The target is an ABM domain-containing protein from the Sinorhizobium/Ensifer group.

Target sequence: MSEIERAASQPLYRVNKFAVPPEARDEFLDLVAKTFAVVRSQEGYVREWILEQNAGPGVFNFVTMIEFASEEVAPRIVSALAALDRELRLDREAMMGRLNIRTDFGSYKRLESLV

Starting nanobody (VHH), numbered sequentially along the chain: QVQLQESGGGLVQPGGSLRLSCAASGFTVRDYLMNWVRQAPGEGREWVSSIWPGSGATYYADSVKGRFTIARDNVKNTLYLLMDSLKSDDTAVYYCARSRIDYSKFKLIYDSWGQGTQVTVSS

The predicted pose of the binder on its target:
Amino acid sequence: MSEIERAASQPLYRVNKFAVPPEARDEFLDLVAKTFAVVRSQEGYVREWILEQNAGPGVFNFVTMIEFASEEVAPRIVSALAALDRELRLDREAMMGRLNIRTDFGSYKRLESLV
Amino acid sequence: QVQLQESGGGLVQPGGSLRLSCAASGFTVRDYLMNWVRQAPGEGREWVSSIWPGSGATYYADSVKGRFTIARDNVKNTLYLLMDSLKSDDTAVYYCARSRIDYSKFKLIYDSWGQGTQVTVSS
């Protein structure tokens, strides 16, 4: 298997968790909508999940997960989101701090052999 | 010392072509995520293209896709941008940049930059 074929067949997952106070919900979801509109338009996007907690003691009440076809699309995706943030004059870290939103962001790959 | 030196910019008519070069020293270009980034007058920096370490998979901004080609020459340790079908909107300073992806913030982190080469497309 060539390096290109192997890399293209290994999906990349972005899993972001948010603890969003009730008063921040609308502004947070507006940003999520704008962010995902950009992500969906990019080559290499596969699918997404946008989840709201319905029960339990967990800290994070929102989770977003995005599947990309390969980690090699990351420069395109990252650059498209930077362009969106420039248009919105948005500093995401500052916004999360101002709204008291706690975050846990991660990138994941599928485990190839799990018994 | 890590150094990047761009060359090959100039004045060109719309529809024309240019090849930009970026000579690298202090590291092996094949081992890093290498990029071209441009900055038009009064604008922020815009990512143009990347070439993946090892595999050499290439990626392009939508605005240049089909017109620009990123390549590297591992013997000369040099990164290239072949620019075809140039438009006035392509007028910018073009930078060669070494990067890594910060997966925690999901951002390209550029850790080395060249001084840039001017490309001007005007009729």

All structures and effects on binding here are computed predictions, plausible but not measured.

## Mutant 1: W52F

W52F, which puts a smaller aromatic ring in the binder's CDR2, scores about level with the starting sequence. Neither version settles into a reliable position on the target, so there are no contacts to compare, and the tie says little about what this position needs. The start remains the parent sequence.

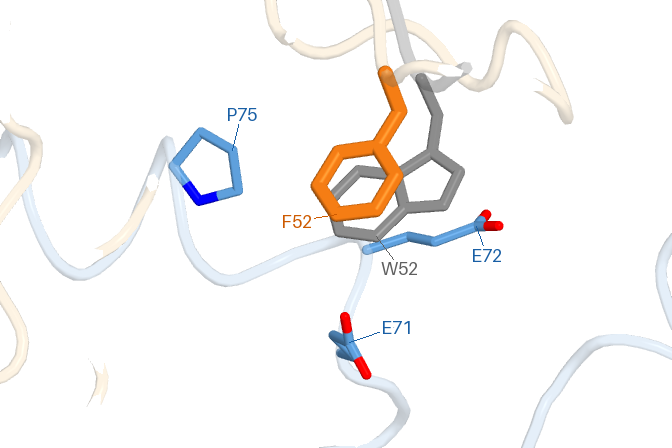
The W52F swap near target E71, E72 and P75, with the old side chain in gray, the new one in orange and the target's residues in blue. The close-ups each come from a single predicted structure, whose polar contacts are dashed; the discussion ignores those that don't recur across predictions.

## Mutant 2: S104T and K107I

With S104T and K107I together in CDR3, the mutant scores above the parent sequence. A credible complex now emerges, in which binder T104 makes a backbone hydrogen bond to target R14 and binder I107 grazes target V78.

Both new side chains branch at the beta carbon, which may help set the loop's shape, and isoleucine is a more natural neighbour for valine than lysine is. This comparison cannot divide the credit between the swaps. Both are carried forward.

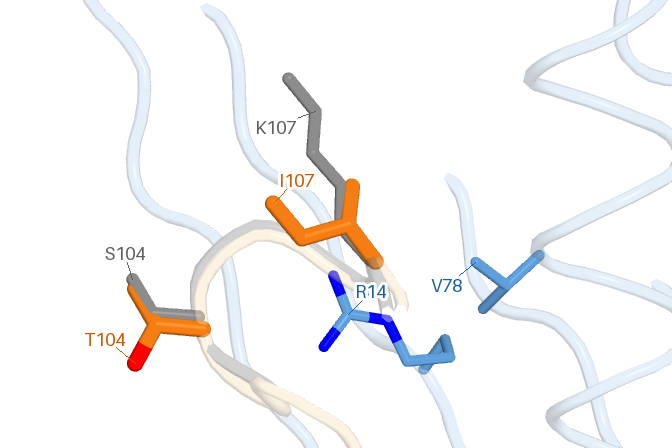
The S104T and K107I swaps with target R14 and V78.

## Mutant 3: F106V

The CDR3 swap F106V scores far below the parent sequence. The phenylalanine lies against target L12, R14 and F68 on the strands and A74, I77 and V78 on the helix, bridging a largely hydrophobic patch. With valine, the binder can no longer be placed with confidence.

Valine is hydrophobic too, so the likely problem is reach: it is too short to fill the space between helix and sheet as the ring does. F106 stays.

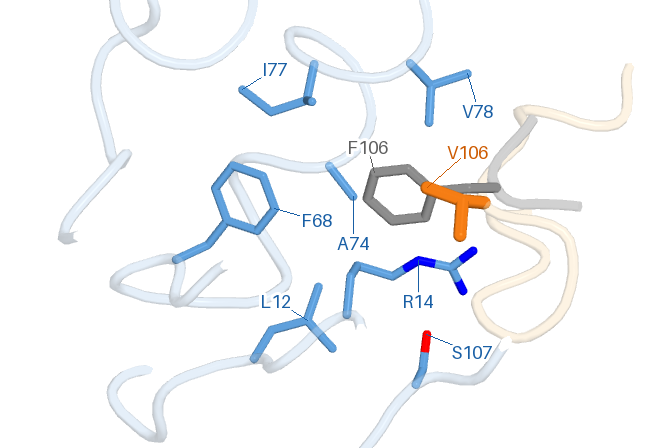
F106V laid onto the parent's pose, among target L12, R14, F68, A74, I77, V78 and S107.

## Mutant 4: W52D and L108I

Pairing W52D in CDR2 with L108I in CDR3 drops the design far below the parent sequence. In the parent, binder W52 rests against target E71, E72 and P75 and hydrogen-bonds to E72, while binder L108 covers target P75 and V78. The mutant has no dependable binding mode.

Aspartate removes a broad ring and brings a negative charge toward the glutamates, and isoleucine moves a branch closer to the backbone. Either could be harmful, and neither is kept.

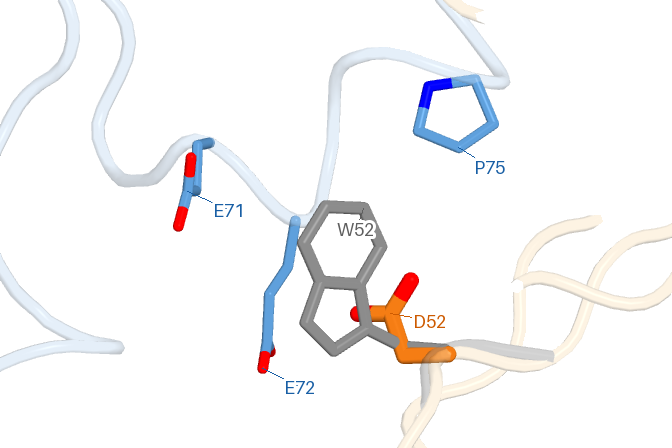
W52D superimposed on the parent's pose, beside target E71, E72 and P75.

## Mutant 5: Y103W

Y103W enlarges an aromatic residue in CDR3 and scores above the parent sequence. The tyrosine sits against target L12 and S107, with backbone hydrogen bonds to target R14 and S107 and a further hydrogen bond to E71. Tryptophan keeps the L12 contact and the backbone bond to R14, gives up S107, and now lies against target E71 and A74.

In CDR2, binder A57 comes into contact with target E72, while binder W52 and Y59 lose their hydrogen bonds to that residue. My reading is that wider coverage of the helix by the indole outweighs the lost polar contacts. W103 joins the parent sequence.

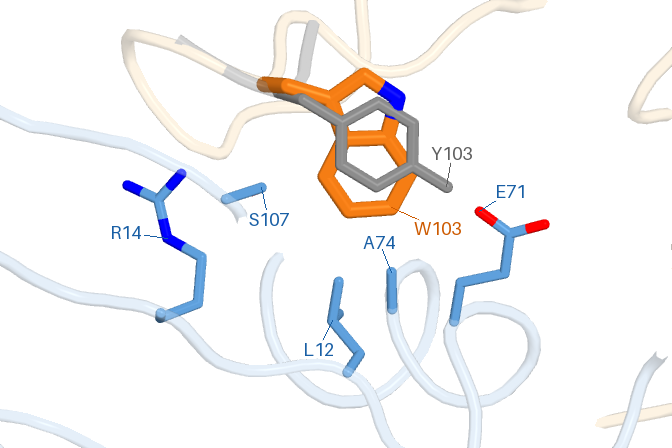
The Y103W swap with target L12, R14, E71, A74 and S107.

## Mutant 6: L108K

The mutant carrying L108K in CDR3 scores below the parent sequence. Leucine's nonpolar contacts with target P75 and V78 give way to a hydrogen bond from lysine to target S79. Binder Y59 regains its bond to the backbone of target E72, but binder W47 and S50 come away from P75, and binder A57 from E72.

The new hydrogen bonds apparently do not repay the loss of close packing along the helix, perhaps because water can satisfy those groups equally well. L108 is retained.

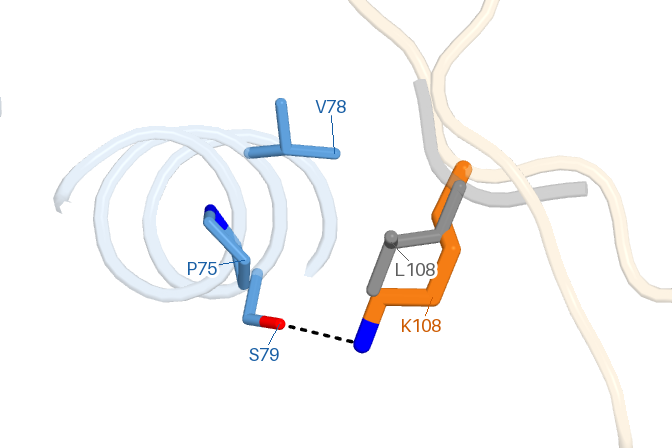
The L108K swap beside target P75, V78 and S79.

## Mutant 7: L33W and S55Y

L33W in CDR1 and S55Y in CDR2 together score far below the parent sequence. Before the swaps, binder L33 touches target P75 and binder S55 hydrogen-bonds to target E72. Afterwards, the prediction offers no trustworthy complex.

Both swaps add bulk where the binder already meets the helix, so crowding is a reasonable suspicion, though it cannot be assigned to either one. Both are discarded.

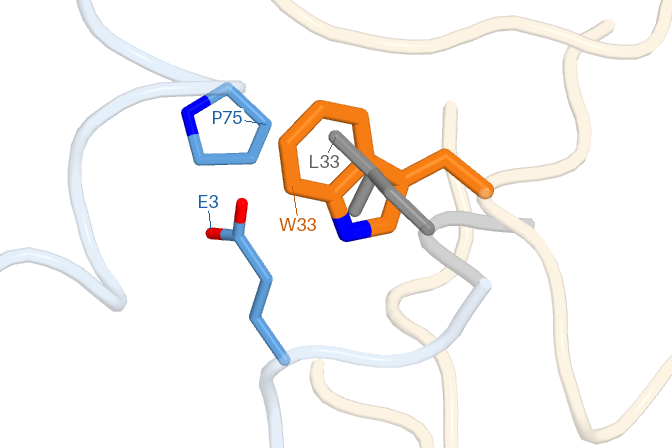
The L33W swap with target E3 and P75.

## Mutant 8: I107F

Making the I107F swap in CDR3 leaves the mutant far below the parent sequence. Isoleucine only brushes target V78, yet with phenylalanine the whole docking arrangement becomes uncertain.

So slight a contact does not explain so large an effect. The ring may not fit, or it may disturb the loop that presents the binder's neighbouring F106 and L108. The parent keeps I107.

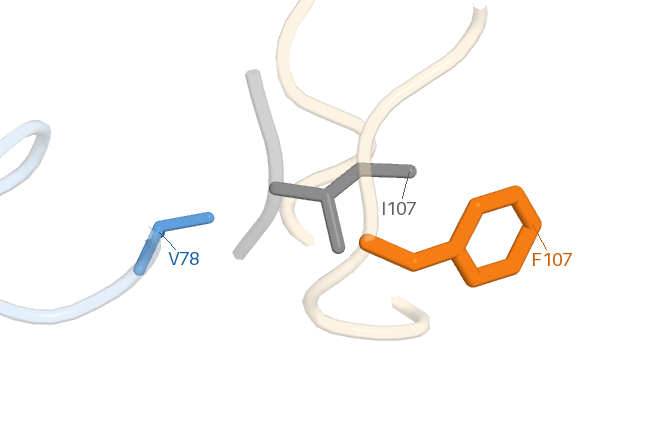
The I107F swap next to target V78.

## Mutant 9: W52Y

W52Y, in CDR2, scores below the parent sequence. Tryptophan spans target E71, E72 and P75, whereas tyrosine leans on E72 and hydrogen-bonds to E71 without reaching the proline. Binder Y59 also recovers its bond to the backbone of target E72.

Proline rings pack well against aromatic faces, and the indole is wide enough to cover the neighbouring glutamates as well. That breadth seems to be worth more than the added hydrogen bonds, and W52 stays.

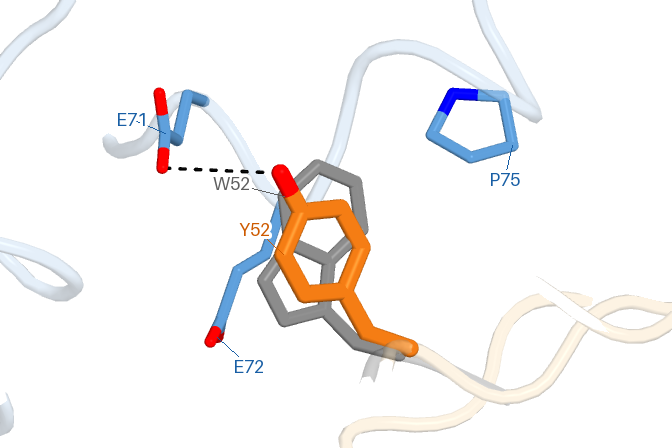
The W52Y swap with target E71, E72 and P75.

## Mutant 10: I101A and I107S

A double swap in CDR3, I101A with I107S, scores far below the parent sequence. Binder I101 had been lying against target P75, with binder I107 at the edge of target V78. With both shortened, the binder finds no convincing placement.

Each swap strips away hydrophobic surface and probably loosens the loop, but their separate effects are unknown. Both isoleucines remain.

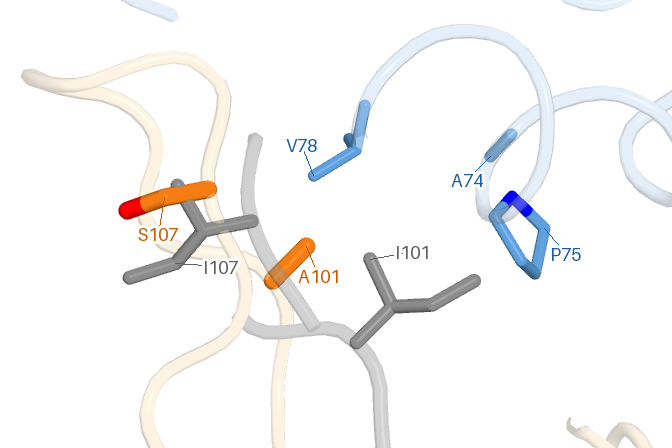
The I101A and I107S swaps near target A74, P75 and V78.

## Mutant 11: L108V

Shortening a CDR3 side chain with L108V puts the mutant far below the parent sequence. Valine still meets target V78 but, unlike leucine, misses P75. Binder K105 also loses its salt bridge to target E93 and binder A57 leaves target E72, although binder W52 gains a hydrogen bond to E72.

The changes extend well beyond the swapped residue, which suggests that a short, beta-branched side chain alters how CDR3 sits. Leucine's shape may matter as much as its hydrophobicity, and it is kept.

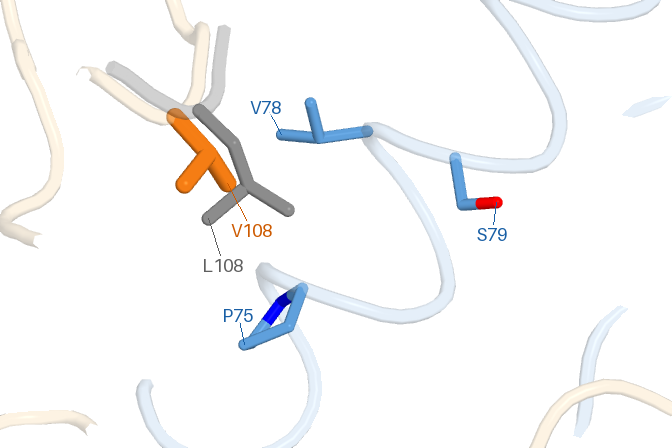
The L108V swap beside target P75, V78 and S79.

## Mutant 12: W52K

With W52K in CDR2, the design scores far below the parent sequence. Of tryptophan's contacts with target E71, E72 and P75, lysine preserves only the packing against E72. Binder W47 and S50 also lose P75, and binder S55 loses its hydrogen bond to E72. A salt bridge appears elsewhere, between binder E43 and target R86.

A positive charge looks attractive beside the target's glutamates, but the lysine forms no salt bridge with them. This position appears to need a broad, flat surface more than a complementary charge. The parent is unchanged.

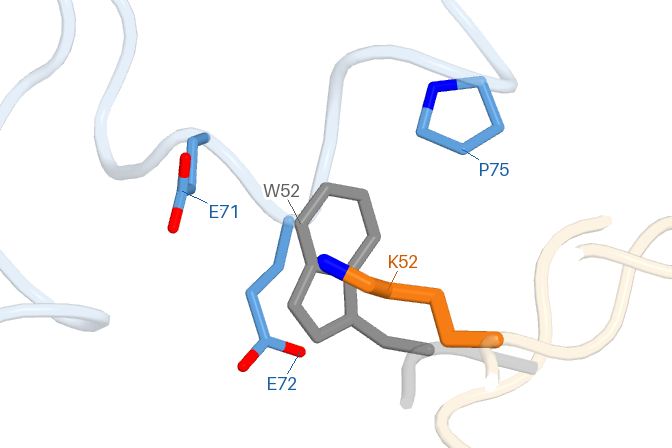
The W52K swap with target E71, E72 and P75.

## Mutant 13: I107K

I107K restores the starting residue at this CDR3 position and scores below the parent sequence. Either side chain makes only glancing contact with target V78. The differences lie nearby: binder L108 loses V78 and binder A57 loses target E72, while binder W52 gains a hydrogen bond to E72.

Because binder T104 is unchanged, this shows that I107 contributes in its own right, at least in the present background. It probably acts by helping to position its neighbours, and it stays.

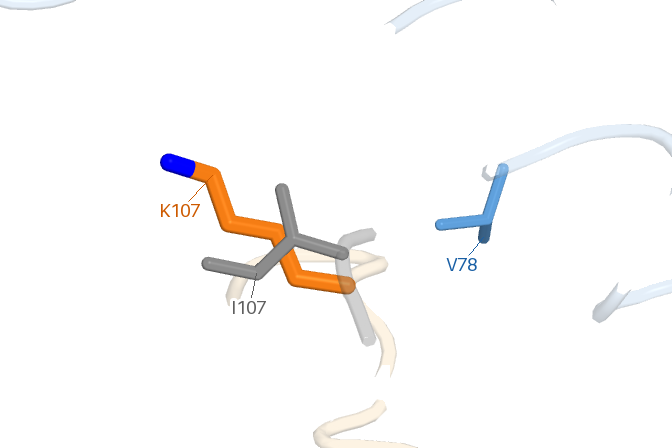
The I107K swap next to target V78.

## Mutant 14: F106D

The F106D mutant, altered in CDR3, scores far below the parent sequence. Phenylalanine here nestles among target R14, A74, I77, V78 and L81, and with aspartate no reliable complex is predicted.

Aspartate could in principle pair with the arginine, but the rest of this patch is nonpolar, and burying a carboxylate there should be costly. Together with the valine result, this points to a need for a large hydrophobic group. F106 is retained.

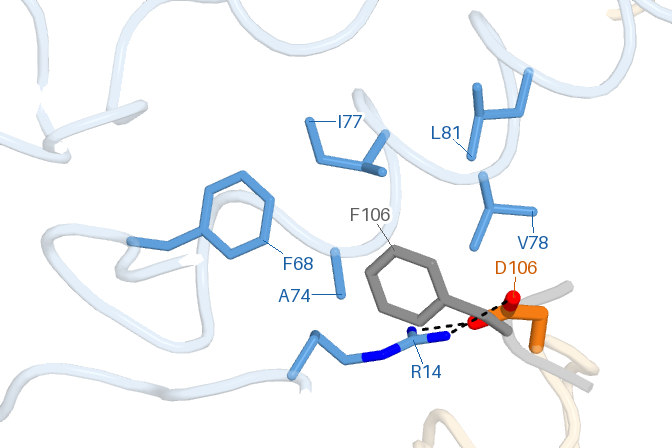
The F106D swap among target R14, F68, A74, I77, V78 and L81.

## Mutant 15: L33Y and Y59P

Combining L33Y in CDR1 with Y59P in CDR2 gives a mutant that scores far below the parent sequence. In the parent, binder L33 meets target P75, and binder Y59 lies along target E72, V73 and R76. The mutant's position on the target is too uncertain to interpret.

Proline removes a backbone NH and could distort the binder's strand, while tyrosine at position 33 could crowd the target helix. The two effects cannot be separated here, and neither swap goes forward.

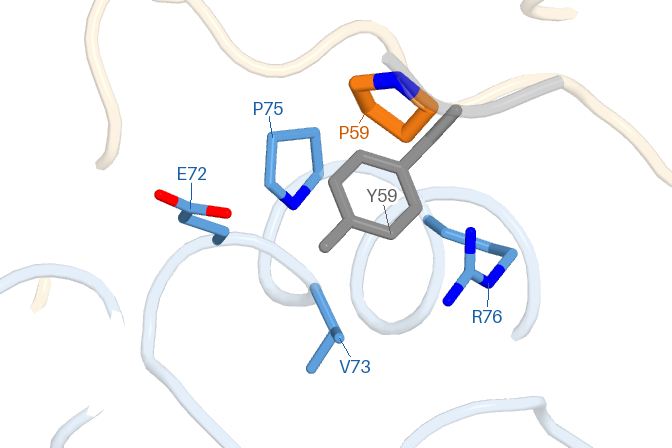
The Y59P swap with target E72, V73, P75 and R76.

## Mutant 16: Y59N

Y59N, alone in CDR2, scores far above the parent sequence. Where tyrosine lay across target E72, V73 and R76, asparagine hydrogen-bonds to the backbone of E72 and to R76, while still packing against that arginine. Binder L108 loses its contact with target P75, so that particular contact is evidently dispensable.

A short amide can both donate and accept hydrogen bonds, and it seems to match the spacing of these polar groups better than the long phenol does. N59 enters the parent sequence.

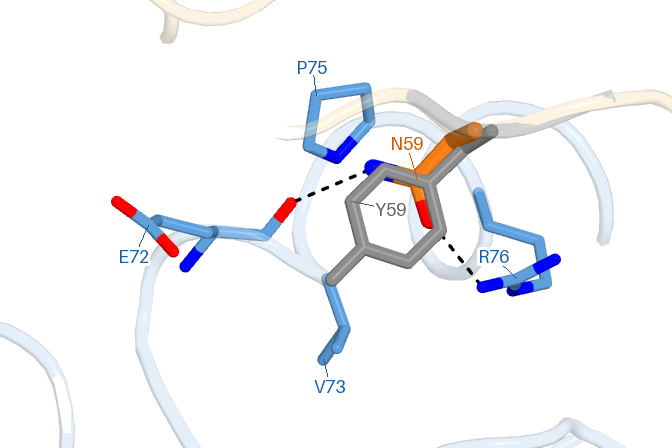
The Y59N swap with target E72, V73, P75 and R76.

## Mutant 17: S50E

At the start of CDR2, S50E scores far below the parent sequence. The small serine fits directly against target P75, and with glutamate the binder has no well-defined place on the target.

Binder W47 and W52 close in around the same proline, so a longer, charged side chain probably lacks both room and access to water. S50 stays.

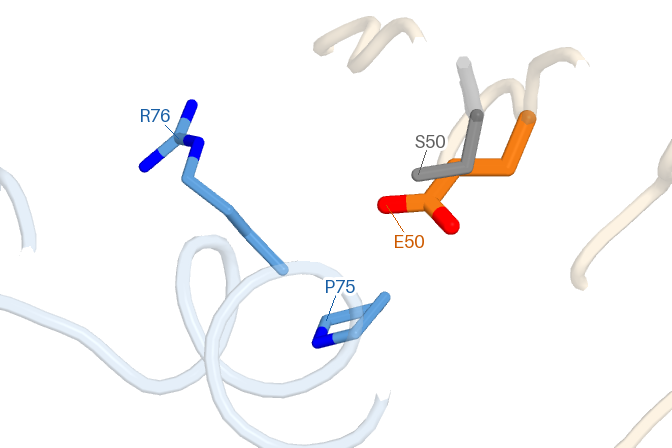
The S50E swap near target P75 and R76.

## The final design

The best design overall is mutant 16, which carries Y59N, Y103W, S104T and K107I. It scores far above the start, and its interface is predicted with confidence.

Final sequence: QVQLQESGGGLVQPGGSLRLSCAASGFTVRDYLMNWVRQAPGEGREWVSSIWPGSGATNYADSVKGRFTIARDNVKNTLYLLMDSLKSDDTAVYYCARSRIDWTKFILIYDSWGQGTQVTVSS

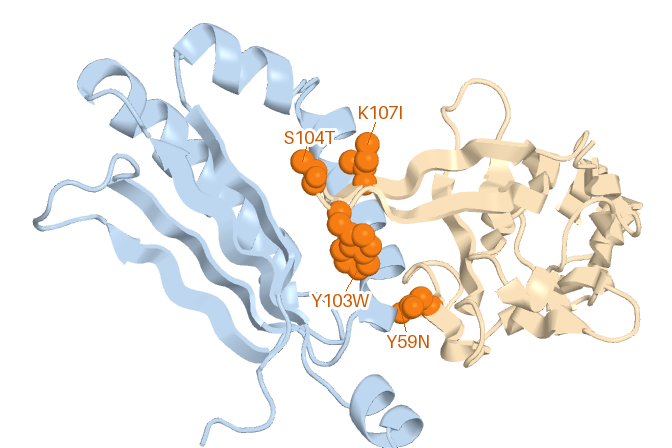
The whole final complex, with the target in pale blue, the binder in pale orange and the side chains that differ from the start as orange spheres.

## What this target wants from a binder

The predictions favor a close, largely nonpolar fit around target P75, supplied by binder L33, S50, W52, I101 and the framework residue W47. Position 52 does best with the broad face of tryptophan, and position 50 appears to need something small and uncharged.

Where the target helix meets the sheet, they favor large aromatics in CDR3: W103 against target L12 and A74, with a backbone bond to R14, and F106 against target R14, A74, I77, V78 and L81. Leucine suits binder position 108, over target V78. Isoleucine is preferred at binder position 107, probably for its effect on the loop.

Polar contacts surround this core. Binder N59, a short amide, links the backbone of target E72 to R76, and binder S55 also bonds to E72. Binder K65 and K105 form salt bridges with target E43 and E93 respectively, although neither lysine is tested by a swap and K65 also lies near the like charge of target R76.

The predictions argue against charged side chains at binder positions 50, 52, 106, 107 and 108, against shrinking W52, F106 or L108, and against phenylalanine at 107. Bulky rings at 33 and 55, proline at 59 and alanine at 101 are suspect too, but appear only in double swaps. An added hydrogen bond is not expected to strengthen binding if it costs the snug fit around the target helix.